# Nanobody mutations at the MazF interface

The target is bacterial MazF, the toxin of the MazE–MazF toxin–antitoxin pair.

Target sequence: MTTYSFGDIVLIGFPHTSQSEMAKRPALVIYDSADNDLLLARITSQRYTSQSDYRIIDWQDAGLILESYIRLGKLATIEKKYVLRLLGRLQKQEQDKVLSILKDIVCGGH

The binder is a 114-residue nanobody (VHH), numbered sequentially along its chain rather than by an antibody scheme.

Starting design: QVQLVESGGGLVQAGGSLRLSCAASGSIASYYAVGWYRQAPGKQRELVAAILNDGSTNYADSVKGRFTLSRDNAKNTVYLQMNSLKPEDTAVYYCNVQDEGDYWGQGTQVTVSS

The site on MazF combines strand residues, including Leu11, Lys24, Pro26 and Arg85, with loops around Glu21, Ser45 and Ile65. It offers hydrophobic side chains, charges and accessible backbone. All structures and binding effects described here are computed, and however plausible, none has been measured. Each candidate is made from and compared with the reference, the best design up to that point.

## Candidate 1: Glu100Val

Glu100Val, in CDR3, is predicted to be harmful. The glutamate only grazes the target's Arg85, yet with valine the nanobody has no reliable placement. So light a contact explains little, though the acid may complement the arginine's charge from a distance.

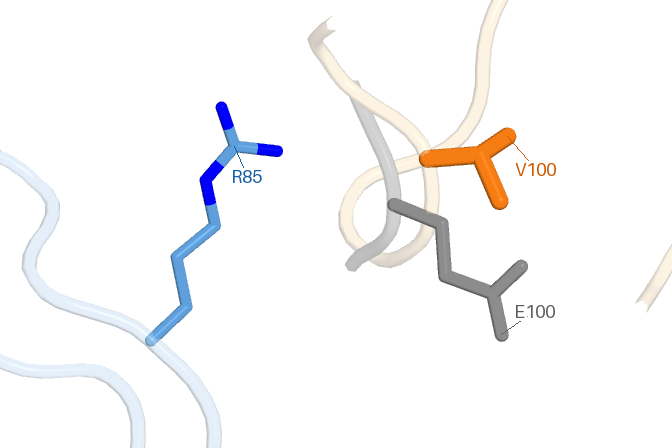
Glu100Val is laid onto the earlier pose near MazF Arg85, with the old side chain gray, the new one orange and target residues blue. Only one of the repeated predictions is pictured each time, with dashes for its possible hydrogen bonds; the description keeps to bonds found in a majority of the models.

## Candidate 2: Ala29His and Tyr32Leu

Together, these CDR1 mutations are predicted to be very harmful. Ala29 has no steady contact, whereas Tyr32 rests against the target's Leu11, Lys24, Arg25 and Pro26. No dependable pose remains. Losing the broad aromatic ring is a plausible cause, but this pair cannot separate it from the added histidine.

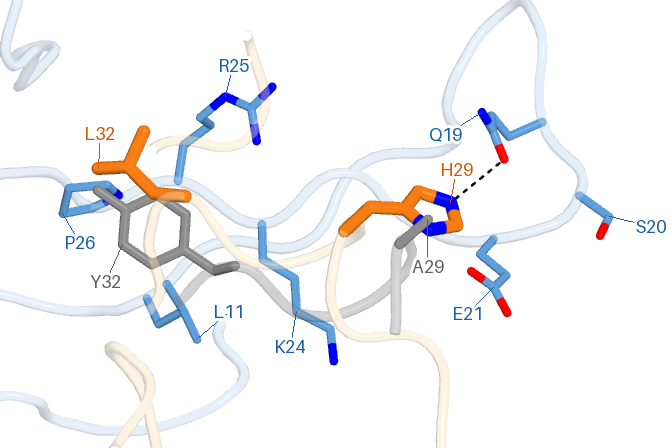
Tyr32Leu and Ala29His are shown with MazF Leu11, Glu21, Lys24, Arg25 and Pro26.

## Candidate 3: Gln98Asp and Gly101Tyr

A large harmful effect is predicted for this CDR3 pair. Gln98 hydrogen-bonds to the target's Gly63 backbone, lies against its Leu87 and bonds to its Arg85 through the main chain. Gly101 just brushes that arginine. The mutant's placement is uncertain, perhaps because aspartate is shorter and lacks an amide donor, or because tyrosine crowds the loop.

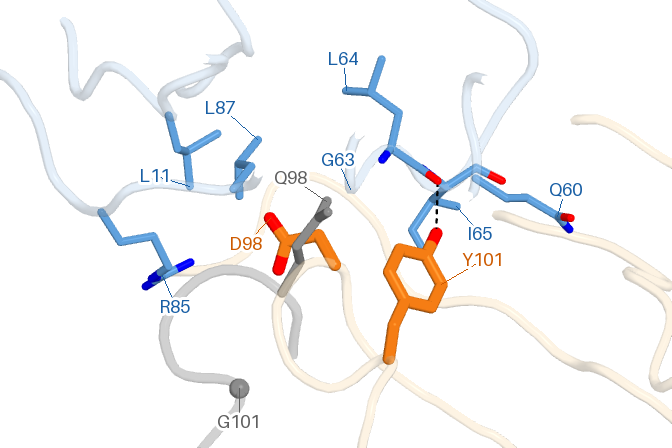
Gln98Asp and Gly101Tyr appear with MazF Gly63, Ile65, Arg85 and Leu87.

## Candidate 4: Asn53Gln and Gly101Ala

Asn53Gln in CDR2 with Gly101Ala in CDR3 is predicted to be helpful. Where Asn53 hardly reaches the target's Lys24, glutamine hydrogen-bonds to the backbone of both Met22 and Lys24, probably thanks to its extra methylene. Position 101 trades a faint contact with MazF Arg85 for one with Ile65.

Elsewhere, the binder's Ser27 gains a hydrogen bond to MazF Glu21, while MazF Arg85 loses its bond to the Gln98 backbone and its salt bridge to Asp102. Neither mutation is tested alone, and both enter the new reference.

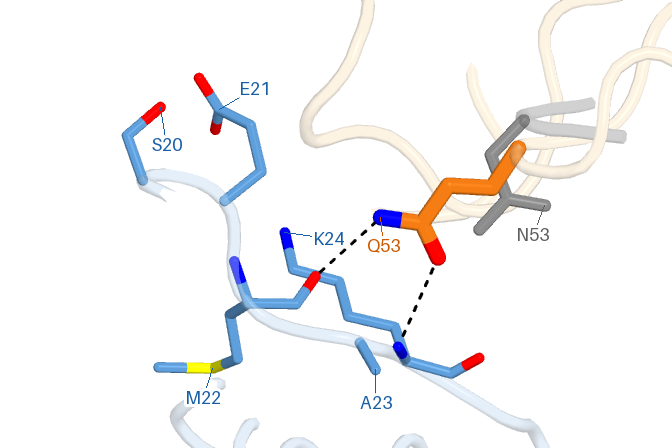
Asn53Gln is shown beside MazF Met22, Ala23 and Lys24.

## Candidate 5: Tyr32Leu

On its own, Tyr32Leu is predicted to be severely harmful. Tyrosine spans the target's Leu11, Lys24, Arg25 and Pro26, and leucine leaves no trustworthy pose. Hydrophobicity alone therefore seems insufficient here. A flat ring can cover a proline and the aliphatic stem of a lysine in a way that a smaller, branched side chain probably cannot.

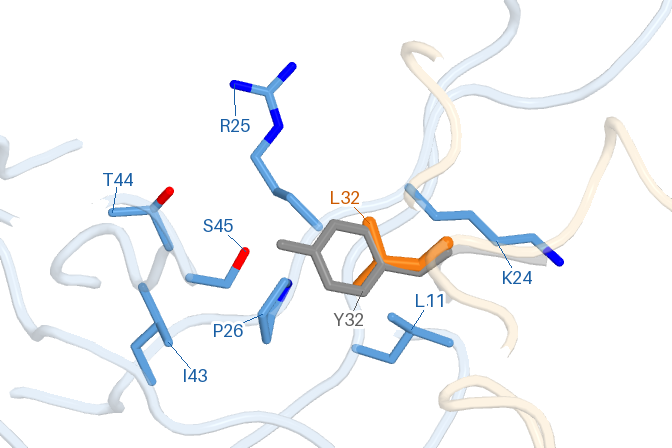
Tyr32Leu is drawn with MazF Leu11, Lys24, Arg25 and Pro26.

## Candidate 6: Ala29Val and Val34Phe

The prediction for these CDR1 mutations is strongly harmful. Ala29 skims the target's Glu21 and Val34 skims its Ile65, but the enlarged pair cannot be placed with confidence. These marginal contacts do not explain the loss. Position 34 usually faces the nanobody core, so phenylalanine may disturb the loop's support.

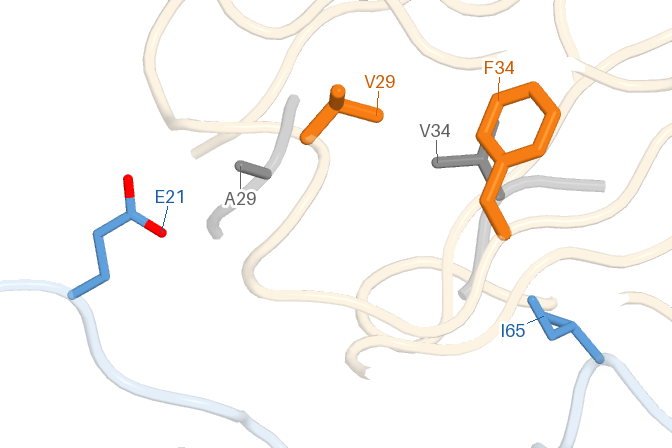
Val34Phe and Ala29Val are shown with MazF Glu21 and Ile65.

## Candidate 7: Ser27Leu and Tyr32Ile

This CDR1 combination is predicted to be very harmful. Leucine cannot reproduce the hydrogen bond from Ser27 to the target's Glu21, and isoleucine removes the ring from the target's Leu11–Pro26 patch. The pose becomes unreliable. That agrees with a need for tyrosine at 32, although either mutation could be responsible.

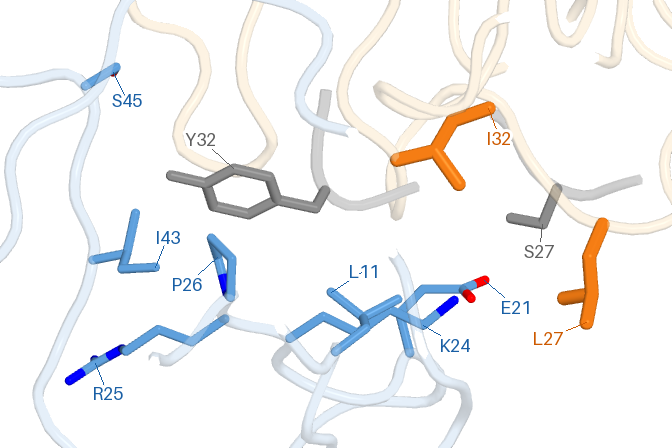
Tyr32Ile and Ser27Leu are laid onto the earlier pose near MazF Leu11, Glu21, Lys24 and Pro26.

## Candidate 8: Ser30Leu

Ser30Leu, in CDR1, is predicted to be highly harmful. Ser30 bonds to the target's Lys24 through its backbone, which leucine could in principle also do, yet no convincing pose emerges. The serine may help shape the loop, or there may be too little room for leucine.

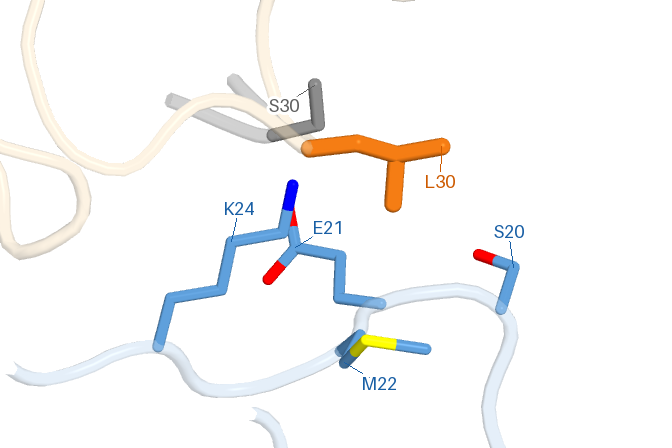
Ser30Leu appears beside MazF Glu21, Met22 and Lys24.

## Candidate 9: Gln53Glu

Exchanging this CDR2 amide for an acid is predicted to be very harmful. Gln53 bonds to the backbone of the target's Met22 and Lys24, while the glutamate variant has no secure placement. Glutamate has the same reach but cannot donate a hydrogen bond to a carbonyl. Alongside the weak contact of the original asparagine, this suggests that both length and a neutral amide matter.

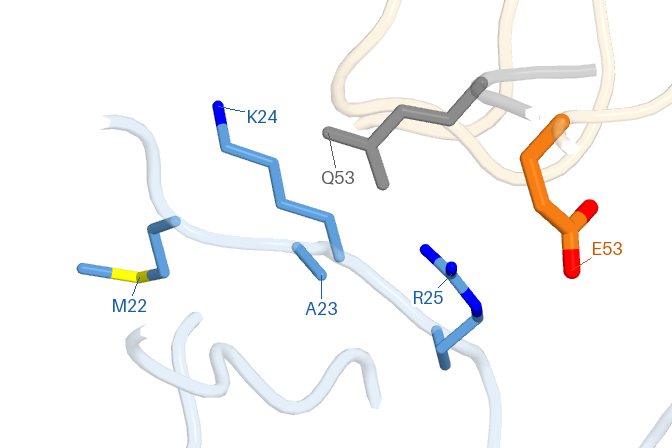
Gln53Glu is shown with MazF Met22, Ala23, Lys24 and Arg25.

## Candidate 10: Ala50Asn and Asn96Asp

Ala50Asn in CDR2 and Asn96Asp in CDR3 are jointly predicted to be strongly harmful. The original residues lie at the fringes of the target's Leu66 and Ile65, respectively, and the mutant's pose is unresolved. Added polarity and charge may be costly beside these hydrophobic side chains, though the slight contacts give little evidence.

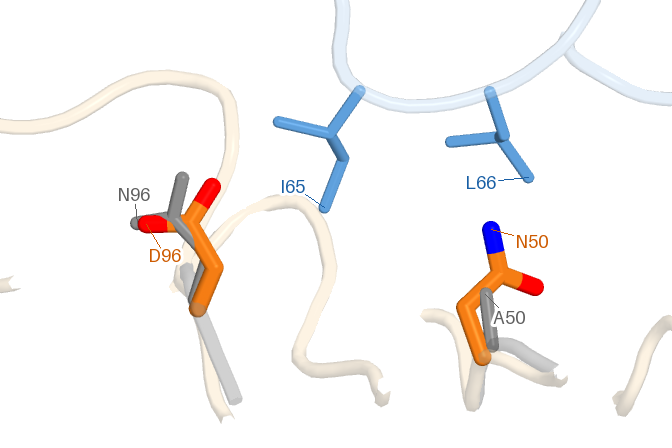
Ala50Asn and Asn96Asp are laid onto the earlier pose beside MazF Ile65 and Leu66.

## Candidate 11: Ser27Glu and Asp99Gln

Predictions mark this pair as severely harmful. In CDR1, Ser27 bonds to the target's Glu21. In CDR3, Asp99 forms a salt bridge with the target's Lys24, touches its Leu11 and bonds to its Arg85 through the backbone. The mutant has no reliable pose, plausibly because one mutation sets acid against acid while the other removes an attractive charge.

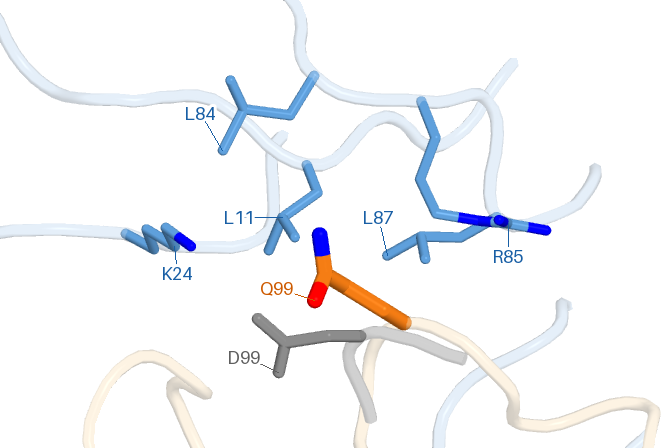
Asp99Gln is drawn with MazF Leu11, Lys24 and Arg85.

## Candidate 12: Ser30Ala and Ala50Pro

Ser30Ala in CDR1 with Ala50Pro in CDR2 is predicted to be very harmful. The Ser30 backbone bonds to the target's Lys24 and Ala50 grazes its Leu66, but the mutant cannot be positioned dependably. Proline may distort the strand leading into CDR2, so this result does not establish whether position 30 needs its hydroxyl.

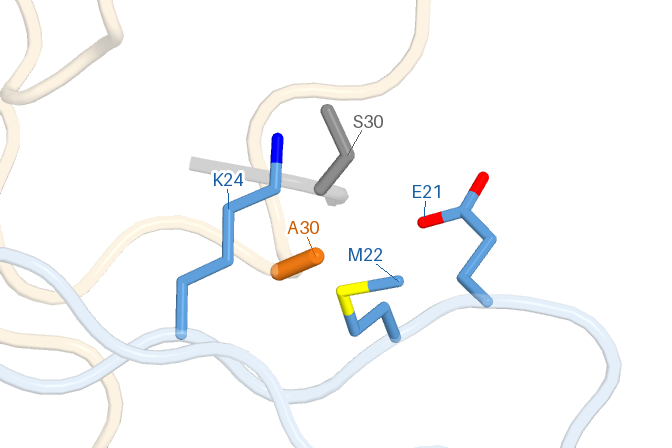
Ser30Ala is shown near MazF Glu21, Met22 and Lys24.

## Candidate 13: Ala33Arg and Gln98Leu

A strongly harmful outcome is predicted for Ala33Arg in CDR1 with Gln98Leu in CDR3. Ala33 sits against the target's Ile65. Gln98 bonds to the target's backbone at Gly63 and Ile65 while contacting Leu64, Ile65 and Leu87. No credible pose survives. Arginine may be too large and charged for this spot, and leucine cannot make side-chain hydrogen bonds.

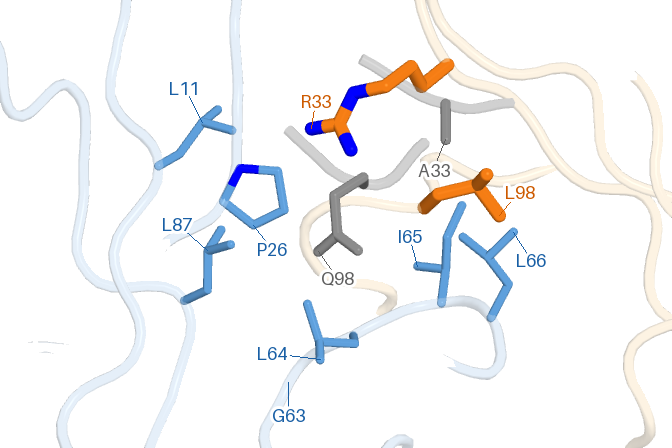
Ala33Arg and Gln98Leu are laid onto the earlier pose with MazF Gly63, Leu64, Ile65 and Leu87.

## Candidate 14: Ala29Asn and Asn58Gly

Ala29Asn in CDR1 with Asn58Gly in CDR2 is predicted to be helpful. Position 29 still only brushes the target's Glu21, and position 58 goes from resting on its Leu66 to scarcely meeting it. The binder's Gln98 regains its backbone bond to MazF Arg85. The local contacts do not explain the gain, which may reflect a small shift in how the nanobody sits. Both mutations are carried into the reference.

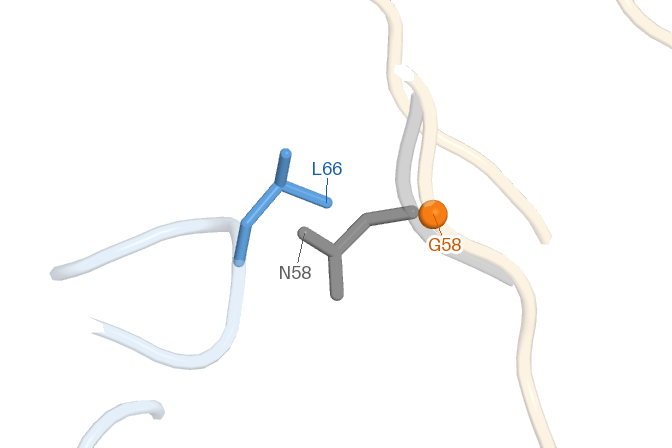
Asn58Gly is shown beside MazF Leu66, with the old binder laid onto the new pose.

## Candidate 15: Ser56Asn

This single CDR2 mutation is predicted to be helpful. Serine lies just within reach of the target's Ser45 and Leu66, whereas the longer asparagine hydrogen-bonds to Ser45, a likely source of the gain.

The binder's Tyr32 also picks up contact with MazF Ile65, and its Asp99 packs against MazF Lys24. Meanwhile, Ala33 and Ala50 lose their packing on the target's Ile65, and Gln98 loses its bond to the target's Gly63. This candidate becomes the reference.

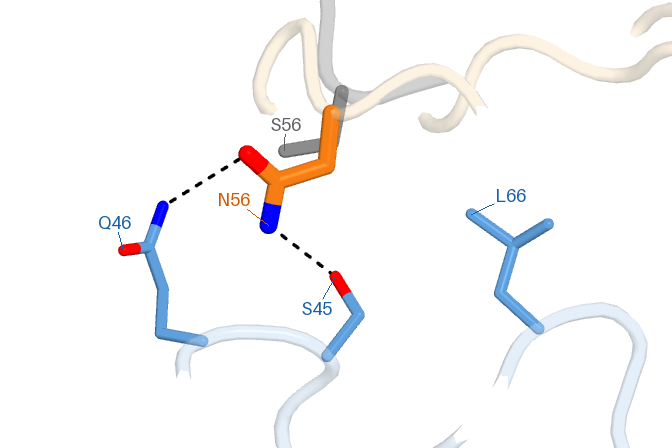
Ser56Asn appears with MazF Ser45, Gln46 and Leu66.

## Candidate 16: Tyr32Leu and Leu52Tyr

Tyr32Leu in CDR1 with Leu52Tyr in CDR2 is predicted to be harmful. Leu32 keeps the target's Leu11 and Lys24 but gives up Pro26 and Ile65. Tyr52 retains the contact with MazF Leu66 and adds a hydrogen bond to its backbone.

The binder's Ala50 gains packing on MazF Leu66, Glu100 gains it on MazF Leu84, and Gln98 bonds to MazF Gly63 again. These additions apparently fail to repay the lost ring at 32, though the effect of Leu52Tyr alone is unknown. The reference stands.

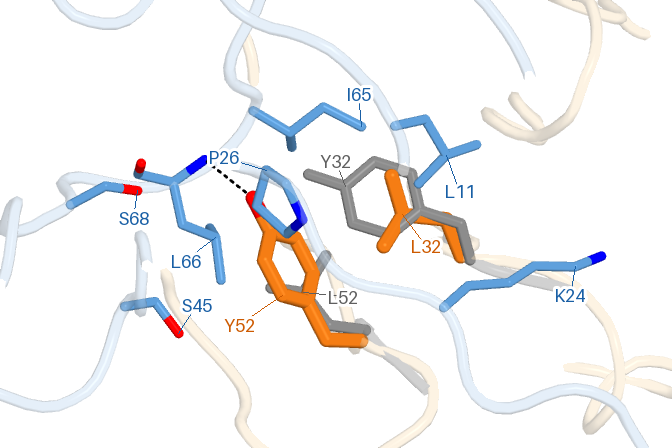
Tyr32Leu and Leu52Tyr are shown with MazF Leu11, Lys24, Pro26, Ile65 and Leu66.

## The final design

The best design is candidate 15, carrying Ala29Asn, Asn53Gln, Ser56Asn, Asn58Gly and Gly101Ala. It is predicted to be far better than the start, with a confidently modelled interface.

Final sequence: QVQLVESGGGLVQAGGSLRLSCAASGSINSYYAVGWYRQAPGKQRELVAAILQDGNTGYADSVKGRFTLSRDNAKNTVYLQMNSLKPEDTAVYYCNVQDEADYWGQGTQVTVSS

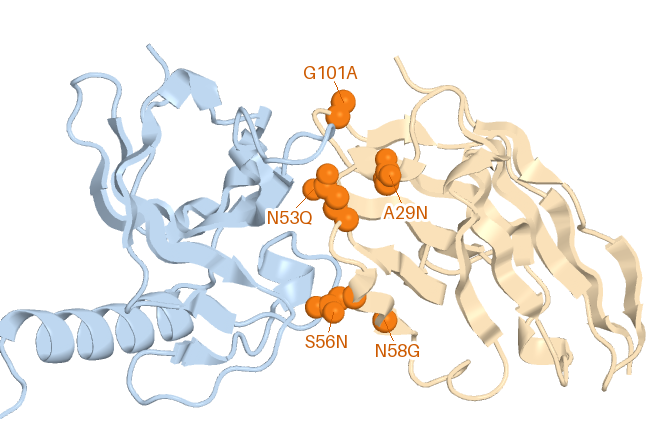
The final complex shows MazF in pale blue and the nanobody in pale orange, with side chains that differ from the start as orange spheres.

## What the predictions favor against MazF

The predictions favor a broad aromatic side chain at binder position 32, where tyrosine covers the target's Leu11, Lys24, Pro26 and Ile65. The hydrophobic target loop is also met by the binder's Gln98 and framework Leu47 at Ile65, and by Leu52 at Leu66.

Around this packing, neutral polar side chains of suitable length are favored. Gln53 reaches the target's Met22 and Lys24 backbone, Asn56 reaches its Ser45, and Ser27 bonds to its Glu21. Ser30 supplies a backbone bond to MazF Lys24. Acids suit CDR3, where Asp99 pairs with the target's Lys24 and Asp102 with its Arg85 in the final model.

Single mutations argue most clearly against leucine at 30 or 32, glutamate at 53 and valine at 100. Paired mutations suggest, less firmly, avoiding bulk at 33 and 34, added polarity or proline at 50, charge at 96, and replacement of Ser27, Gln98 or Asp99. Even lightly contacting positions can matter, and extra contacts do not by themselves make a better predicted binder.